# Fitting a nanobody to the protein component of ribonuclease P

Our target is the protein component of ribonuclease P from Gammaproteobacteria, part of the enzyme that trims the 5′ end of precursor tRNA.

Target sequence: MIKISQKFIKSSRIQRAEDFRKTFQQGEKQKRGGLVVYVKPNDLGFARVGLVISKKIVPNAINRNRLKRLIRESFRLNQQRLPDVDIIVVVTRRSLYNNQVFLCDLDKQWSSLAISYNRA

Starting nanobody: QLQLVESGGGLVQAGGSMRLSCAASGTFEIVNVGWHRQAPGKQRELVARIMGDTTFYDDSVKGRFTISRDNTKNTVYLQMNSLKVEDTAVYYCAATVSLNGSPSDLKRYWGQGTQVTVSS

Predicted structure:
């Protein structure tokens, strides 16, 4: 029986610590506002995402959880147009933005990745 | 083990239509399935993909090509309308599966390809 899965959270997250480490160490770094992304091609046929939001940068746990939700939802809505890359999103600035500005920065970041990387 | 078999290719005049089929055999959870093409002297490129409830189309085929599936026949289709000489390529079916239902154990499979030739 062949069935197309809808399990975004499980398969679309970078699962293995080794893959996370390789993307962080070997990936191309791109900066946009309060976000830094590390991007590394994968051989899986779709984009995956990992998050880094430290207490040092975002001390308030409610704000960290809000940013996690925003990033994950924005990624989910844009995943199909992204190339086959593993992406680590690092929040590097305290969240002084309202949600709309943060989502706009994310959308610009997804668009930049869609243009810059080979879709194989 | 997943096997993908493409069919339906051949010669067609520009402006014509053709439907490709990709029959899948095996018992697997498919994370994504789609069509790629490779023109002579060019890199293989993604044409269309189904992942979850969403579809993706390359800008070059949007509005002309439609990807669909029939789960009762374990078959994915690519309906190609308004064909252009530039659509001439070998078309490959590709799928990524989750092994043993594990989101960290993913494997990508390719068919052998089917030739599509569009003449003016």
């Amino acid at each position: 029986m062949i069935k197309i899965s809808q399990k975004f959270i499980k398969s679309s997250r970078i699962q293995r610590a080794e893959d996370f480490r390789k993307t962080f160490q070997q990936g191309e770094k791109q900066k946009r506002g309060g976000l830094v992304v590390y991007v590394k091609p994968n051989d899986l046929g779709f984009a995956r995402v990992g998050l880094v939001i430290s207490k040092k940068i975002v001390p308030n746990a409610i704000n960290r959880n809000r940013l996690k939700r925003l990033i994950r939802e924005s990624f989910r809505l844009n995943q199909q147009r992204l190339p086959d890359v593993d992406i680590i999103v690092v929040v590097t600035r305290r969240s002084l933005y309202n949600n709309q500005v943060f989502l706009c920065d994310l959308d610009k970041q997804w668009s930049s990745l869609a243009i810059s990387y080979n879709r194989a | 083990q997943l096997q993908l078999v493409e069919s339906g290719g051949g010669l067609v005049q520009a402006g014509g239509s053709m439907r490709l089929s990709c029959a899948a055999s095996g018992t697997f959870e498919i994370v994504n399935v789609g069509w790629h093409r490779q023109a002579p002297g060019k890199q293989r490129e993604l044409v269309a993909r189904i992942m979850g409830d969403t579809t993706f189309y390359d800008d070059s085929v949007k509005g002309r090509f439609t990807i669909s599936r029939d789960n009762t026949k374990n078959t994915v289709y690519l309906q190609m309308n308004s064909l252009k000489v530039e659509d001439t390529a070998v078309y490959y079916c590709a799928a990524t599966v989750s092994l043993n239902g594990s989101p960290s154990d993913l494997k990508r499979y390719w068919g052998q390809g089917t030739q599509v030739t569009v003449s003016s």

The site takes in the target's N-terminal stretch from Met1 to Arg16, a loop from Asp43 to Phe46, the region around Gln80 and Asp84, and the C-terminal tail. Our binder is a 120-residue nanobody whose framework carries the loops CDR1, CDR2 and CDR3. Numbering runs sequentially along each chain and follows no antibody scheme.

The structures, and the effect of every change, are computed rather than measured. We compare each mutant with the baseline, meaning the best design so far.

## 1. Isoleucine in place of Ser98

How would you tag this CDR3 mutant: better, worse or a tie?

Result: Better, by prediction, and it becomes the baseline. Serine has no steady contact, whereas isoleucine rests against target Lys7, which the binder's Gly101 and Pro103 now also reach. Some contacts elsewhere lapse, but lysine's hydrocarbon stem plausibly makes a good partner for a nonpolar side chain.

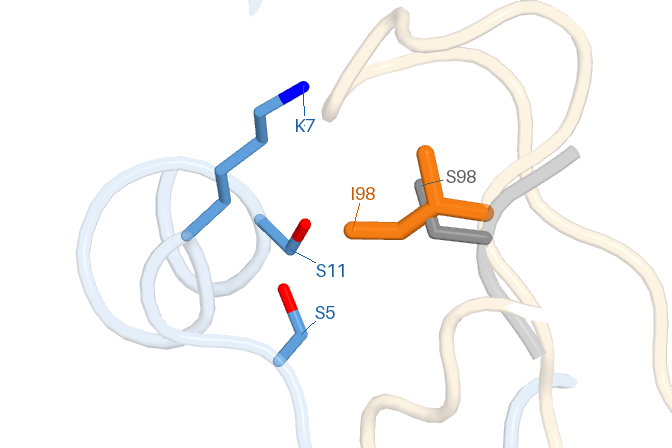
Isoleucine (orange, new) in place of Ser98 (gray, old), with target Ser5, Lys7 and Ser11 in blue. Here and below, any dashes link polar atoms that lie close in one sampled model; only those that persist from model to model count as bonds in the text.

## 2. Threonine in place of Phe56

Can you say whether the binder attaches better after this CDR2 change?

Result: Yes, it is predicted to attach better, and we carry the change forward. Phenylalanine leans on target Gln80; threonine hydrogen-bonds to it, while other CDR2 contacts with that glutamine drop away. A small polar group may suit this polar surface better than a ring.

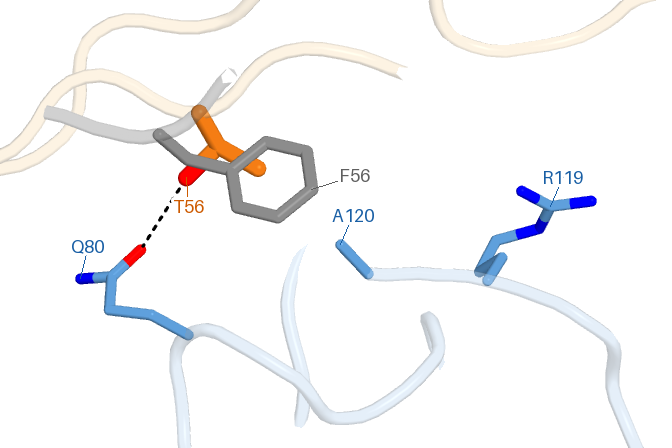
Threonine in place of Phe56, with target Gln80, Arg119 and Ala120.

## 3. Leucine in place of Arg49

For binding's sake, do we keep or toss this CDR2 change?

Result: Toss; predicted binding worsens greatly. Arginine hydrogen-bonds to the target's Gly45 backbone and Gln80, and forms a salt bridge with its Asp84. Leucine's side chain can do none of this, a likely reason why the mutant cannot be placed reliably on the target.

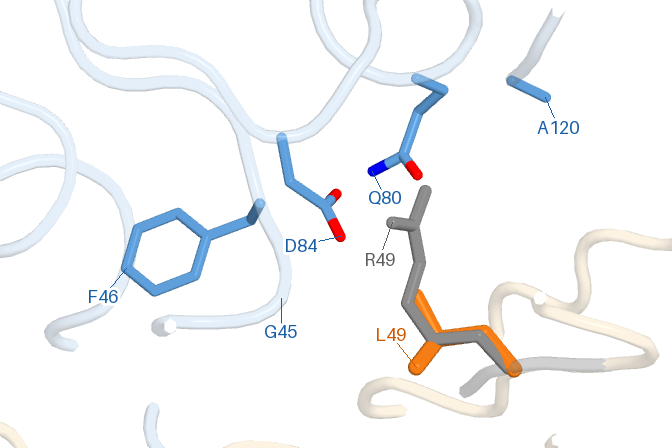
Leucine in place of Arg49, laid onto the earlier design's pose, with target Gly45, Gln80 and Asp84.

## 4. Tyrosine in place of Thr56

What happens to affinity when tyrosine enters CDR2 here?

Result: Predicted affinity falls, so threonine stays. Tyrosine gives up the hydrogen bond to target Gln80, and instead lies against target Arg119 and bonds to it. Both aromatic residues trail threonine, which suggests that bulk is unwelcome even with a hydroxyl attached.

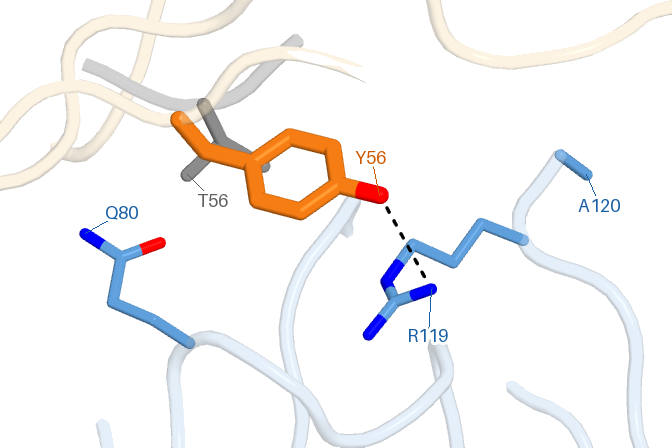
Tyrosine in place of Thr56, with target Gln80 and Arg119.

## 5. Lysine in place of Arg49

Is this mutant worse at binding than the baseline?

Result: No, they are predicted to be comparable, and arginine stays. Lysine keeps the hydrogen bond to the target's Gly45 backbone but loses the links to its Gln80 and Asp84. Set beside leucine, this suggests that a long, positive hydrogen-bond donor matters more than the particular salt bridge.

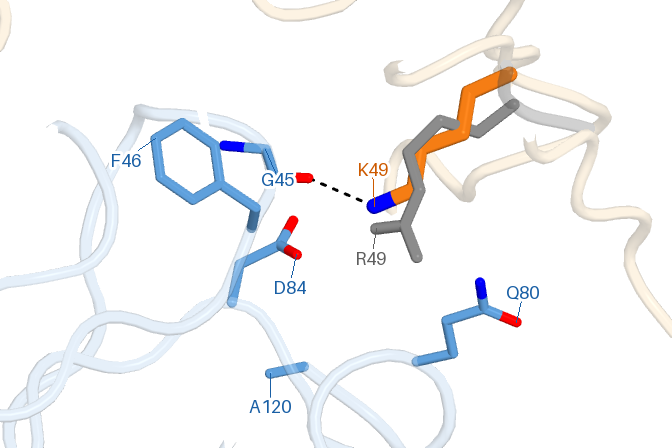
Lysine in place of Arg49, with target Gly45, Gln80 and Asp84.

## 6. Alanine in place of Asp105

If CDR3 carried this change, would binding get stronger?

Result: No, it is expected to stay about the same, so the baseline stands. Aspartate has no steady partner, and alanine only grazes target Arg16. There seems to be little contact to lose or gain.

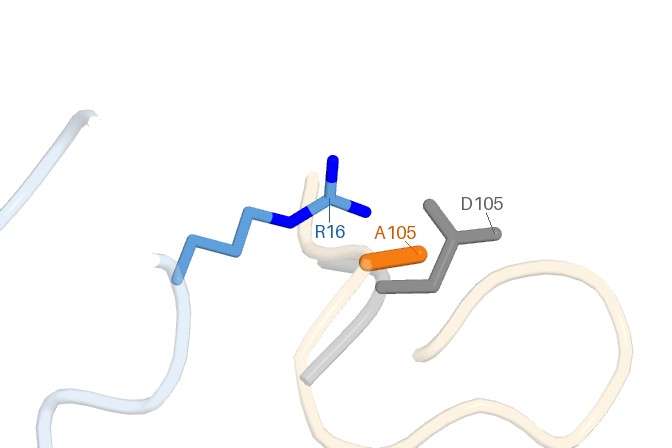
Alanine in place of Asp105, with target Arg16.

## 7. Asparagine in place of Pro103

Better, worse or a tie: which label fits this CDR3 mutant?

Result: Worse, by prediction. Proline sits against target Lys7 and Lys10, and its backbone hydrogen-bonds to target Ser11. Asparagine still reaches the latter two, but Lys7 loses this contact and its links to the binder's Glu29 and Gly101. Proline's rigid ring may hold the loop in a useful shape.

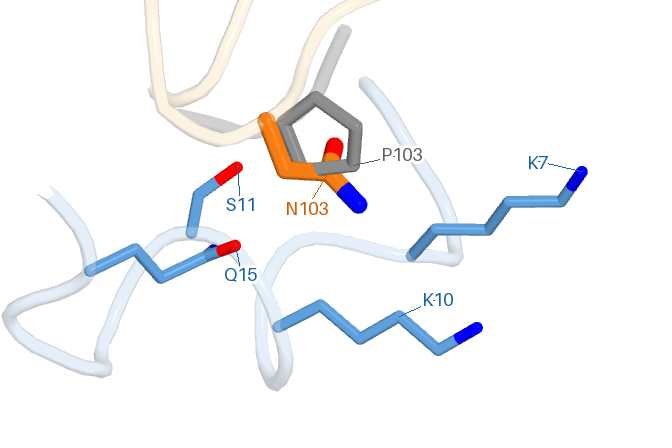
Asparagine in place of Pro103, with target Lys7, Lys10 and Ser11.

## 8. Isoleucine in place of Thr96

Would you say the binder attaches better with this CDR3 change?

Result: No, it is predicted to attach far less well. Threonine hydrogen-bonds to the backbone of target Leu44, and isoleucine replaces its hydroxyl with a larger, nonpolar group. The lost bond or crowding could be responsible, though there is no trustworthy pose to inspect.

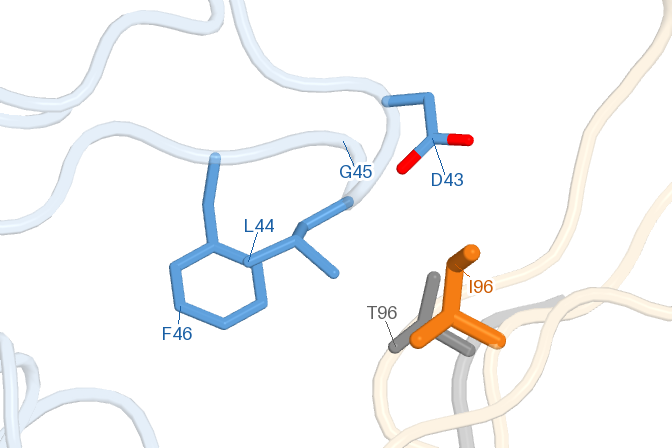
Isoleucine in place of Thr96, with the target loop from Asp43 to Phe46.

## 9. Aspartate in place of Ser104

Is this CDR3 change one to keep or to toss?

Result: Either; predicted binding is about the same, and we stay with serine. Serine touches target Gln15, and aspartate also reaches target Arg16. Despite the opposite charges, no salt bridge appears.

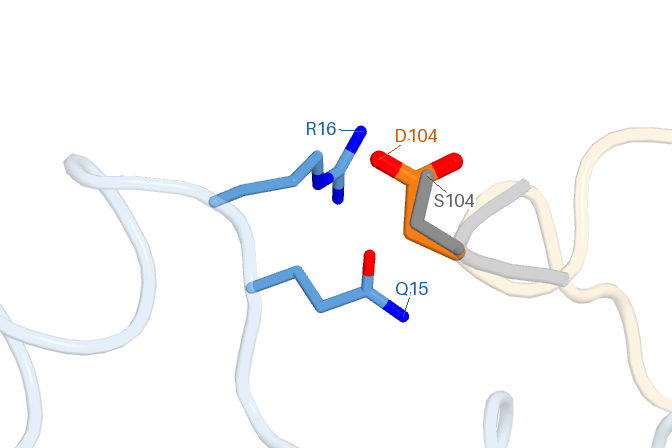
Aspartate in place of Ser104, with target Gln15 and Arg16.

## 10. Alanine in place of Asn32

What does affinity do when we make this change in CDR1?

Result: Predicted affinity rises, giving a new baseline. Asparagine hydrogen-bonds to the backbone of target Leu44 and Gly45, whereas alanine nestles against target Phe46. Contacts also shift along the target's N-terminus, where its Ile2 and Ile4 gain partners and its Met1 loses some. Burying an amide means stripping away its water, so a small nonpolar contact may be the better bargain.

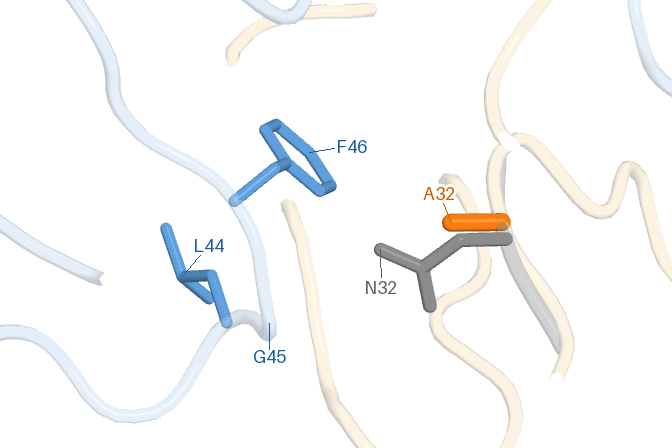
Alanine in place of Asn32, with target Leu44, Gly45 and Phe46.

## 11. Isoleucine in place of Arg108

Does this CDR3 mutant bind worse than the baseline?

Result: Yes, it is predicted to be worse. Arginine lies along the target's Asp43, Leu44 and Gly45, forms a salt bridge with its Asp84 and hydrogen-bonds to its Ala120 backbone. Isoleucine merely brushes the loop, apparently lacking the reach and charge for the rest.

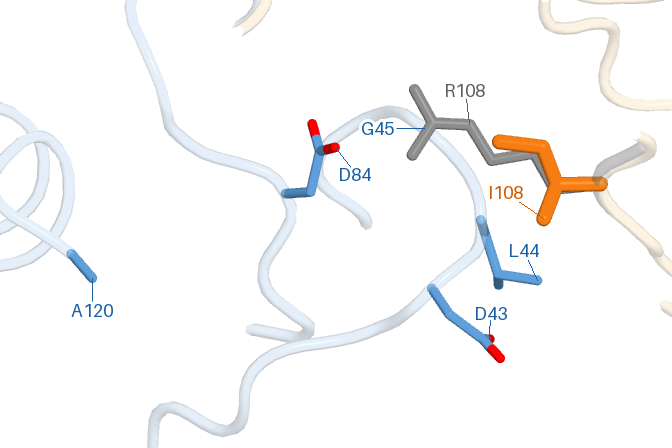
Isoleucine in place of Arg108, with target Asp43 to Gly45, Asp84 and Ala120.

## 12. Alanine in place of Ser104

Would binding strengthen if the binder carried alanine here?

Result: No, modelled binding stays about the same, and serine remains. In this baseline serine touches target Arg16, while alanine touches target Gln15. With aspartate also tying, the position appears tolerant of small residues.

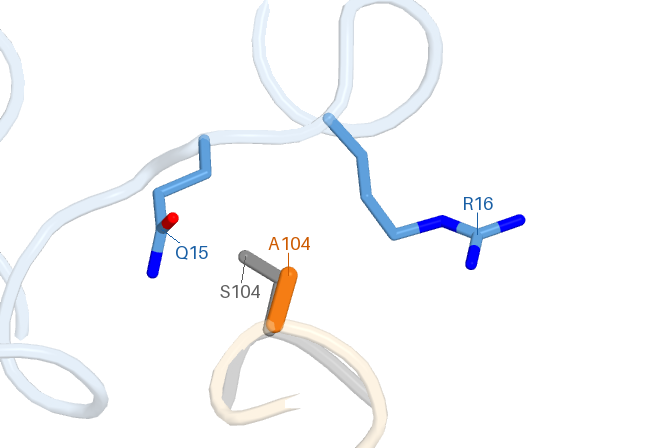
Alanine in place of Ser104, with target Gln15 and Arg16.

## 13. Phenylalanine in place of Ile98

Which tag does this mutant get: better, worse or a tie?

Result: Worse, as computed. The ring keeps the contact with target Lys7 and adds target Ser11, but the binder's Ala24 and Ile30 let go of target Ile2, and Ile30 loses its backbone bond to target Ser5. The larger group may nudge the target's N-terminus out of place.

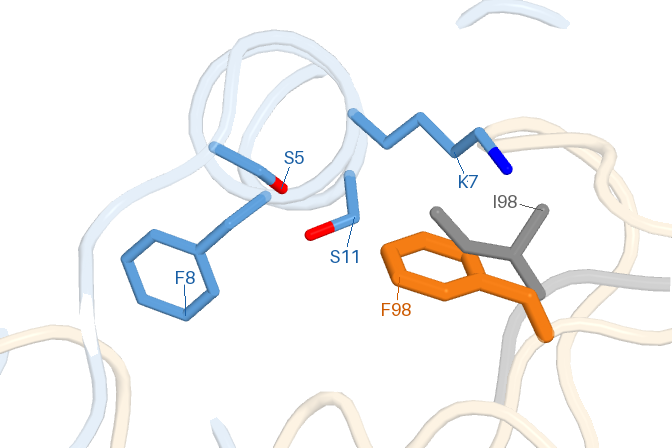
Phenylalanine in place of Ile98, with target Ser5, Lys7, Phe8 and Ser11.

## 14. Threonine in place of Glu29

Can you tell whether this CDR1 change helps the binder attach?

Result: No, it is predicted to attach about as before, and glutamate stays. Glutamate forms a salt bridge with target Lys7, which threonine hardly reaches. Either that bridge is worth little, or new contacts, such as the binder's Val31 against the same lysine, compensate.

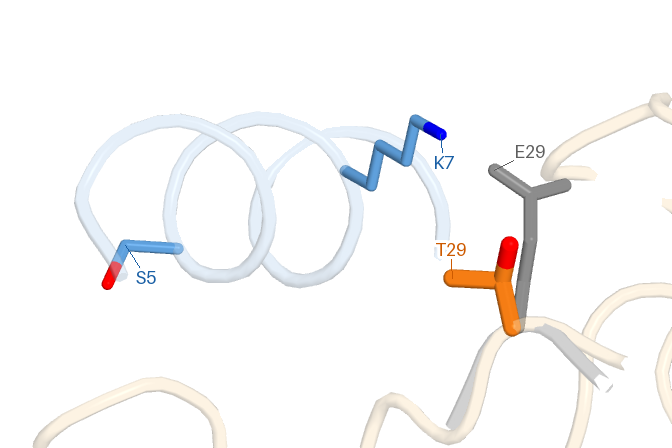
Threonine in place of Glu29, with target Ser5 and Lys7.

## 15. Glutamine in place of Pro103

Judging by binding, should we keep or toss glutamine?

Result: Toss; predicted binding worsens. Glutamine retains the contacts with target Lys7 and Lys10 but loses the backbone hydrogen bond to target Ser11. Asparagine and glutamine lose different contacts and both fall short, consistent with proline shaping the loop.

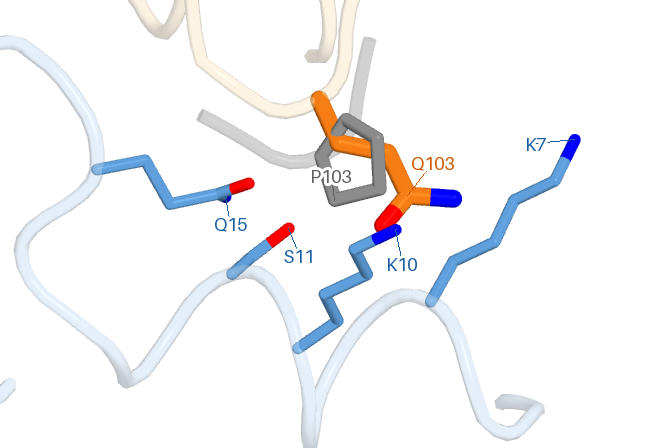
Glutamine in place of Pro103, with target Lys7, Lys10 and Ser11.

## 16. Isoleucine in place of Gly52

Where does affinity go with this CDR2 change?

Result: Predicted affinity falls. Glycine skims target Ile4 and Phe8; isoleucine presses against both and against target Gln6, while the binder's Met51 loses target Gln79. The added contacts do not explain the decline. Perhaps the loop needs glycine's small size or backbone freedom.

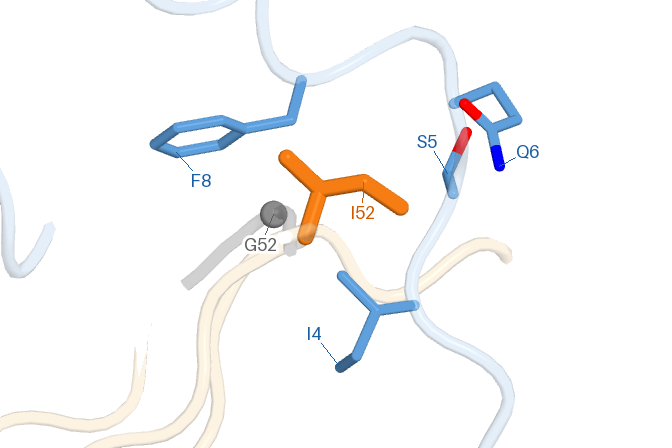
Isoleucine in place of Gly52, with target Ile4, Gln6 and Phe8.

## 17. Serine in place of Arg108

Is this mutant a poorer binder than the baseline?

Result: Yes, far poorer, by prediction. Serine hydrogen-bonds to the backbone of target Asp43, but gives up arginine's packing along that loop and its links to target Asp84 and Ala120. As with isoleucine, the missing length and charge are the likely cost.

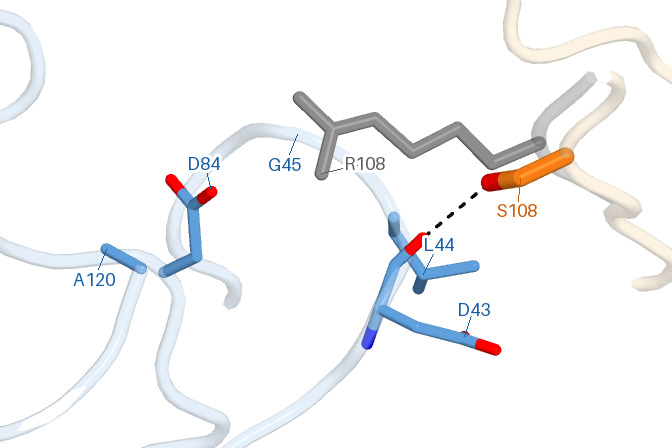
Serine in place of Arg108, with target Asp43, Asp84 and Ala120.

## 18. Lysine in place of Leu106

If CDR3 carried lysine here, would binding get stronger?

Result: No, it is expected to weaken sharply. Leucine tucks against target Ser11, Leu44 and Phe46, while the mutant yields no dependable arrangement. A charge is probably costly to bury in this largely nonpolar patch.

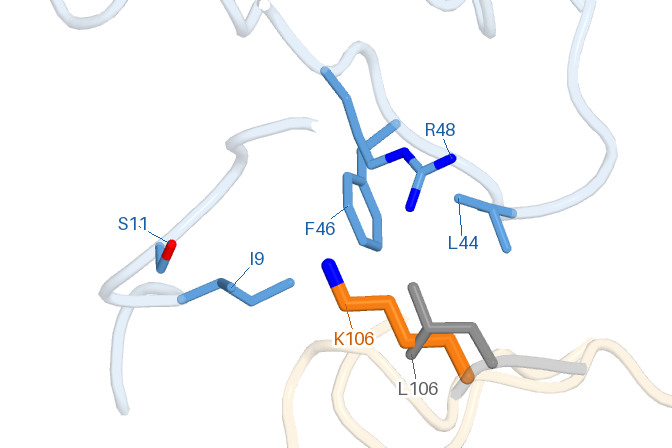
Lysine in place of Leu106, with target Ser11, Leu44, Phe46 and Arg48.

## 19. Serine in place of Val31

Would you call this CDR1 mutant better, worse or a tie?

Result: Far worse, as computed, so valine stays. Both residues touch target Phe8 and Phe46, although the binder's Ile98 loses target Lys7. The contacts alone hardly explain so large a drop; presumably a small hydroxyl group fits against aromatic rings much less well than valine's methyl groups do.

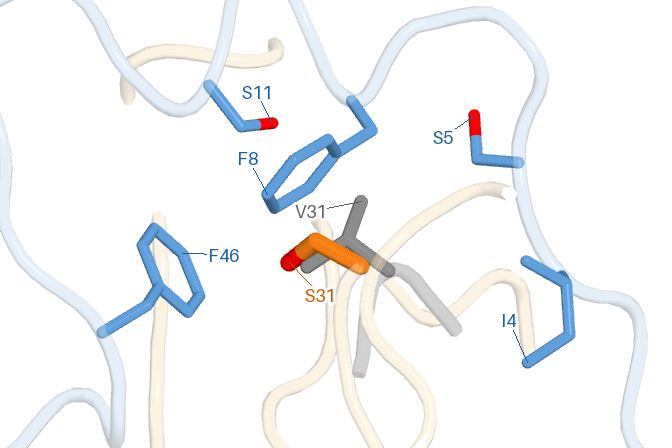
Serine in place of Val31, with target Ile4, Phe8 and Phe46.

## What does this target want from a binder?

The best design carries isoleucine in place of Ser98, threonine in place of Phe56 and alanine in place of Asn32. It is predicted to bind far better than the start, with a confidently modelled interface.

Final sequence: QLQLVESGGGLVQAGGSMRLSCAASGTFEIVAVGWHRQAPGKQRELVARIMGDTTTYDDSVKGRFTISRDNTKNTVYLQMNSLKVEDTAVYYCAATVILNGSPSDLKRYWGQGTQVTVSS

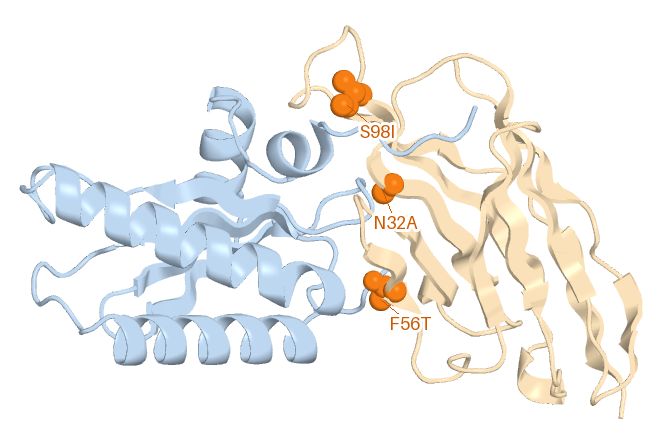
The whole final complex, with the target pale blue, the binder pale orange and the side chains that differ from the start as orange spheres.

The predictions favor a nonpolar center, with the binder's Val31, Ala32 and Leu106 gathered around target Phe46. Beside it they favor specific polar partners: binder Thr96 for the backbone of target Leu44, arginine or lysine at binder position 49 for the backbone of target Gly45, and binder Arg108 reaching target Asp84 and Ala120.

Elsewhere on the binder, shape seems to count. Ile98 and Pro103 suit the surface around target Lys7, position 52 prefers glycine to isoleucine, and position 56 prefers threonine to an aromatic ring. Positions 29, 104 and 105 tolerate the changes tried.

The predictions argue most strongly against polarity at binder position 31, a charge at 106, a nonpolar side chain at 49 or 96, and a short one at 108. They also discourage extra bulk at 52 and 98, even when it adds contacts.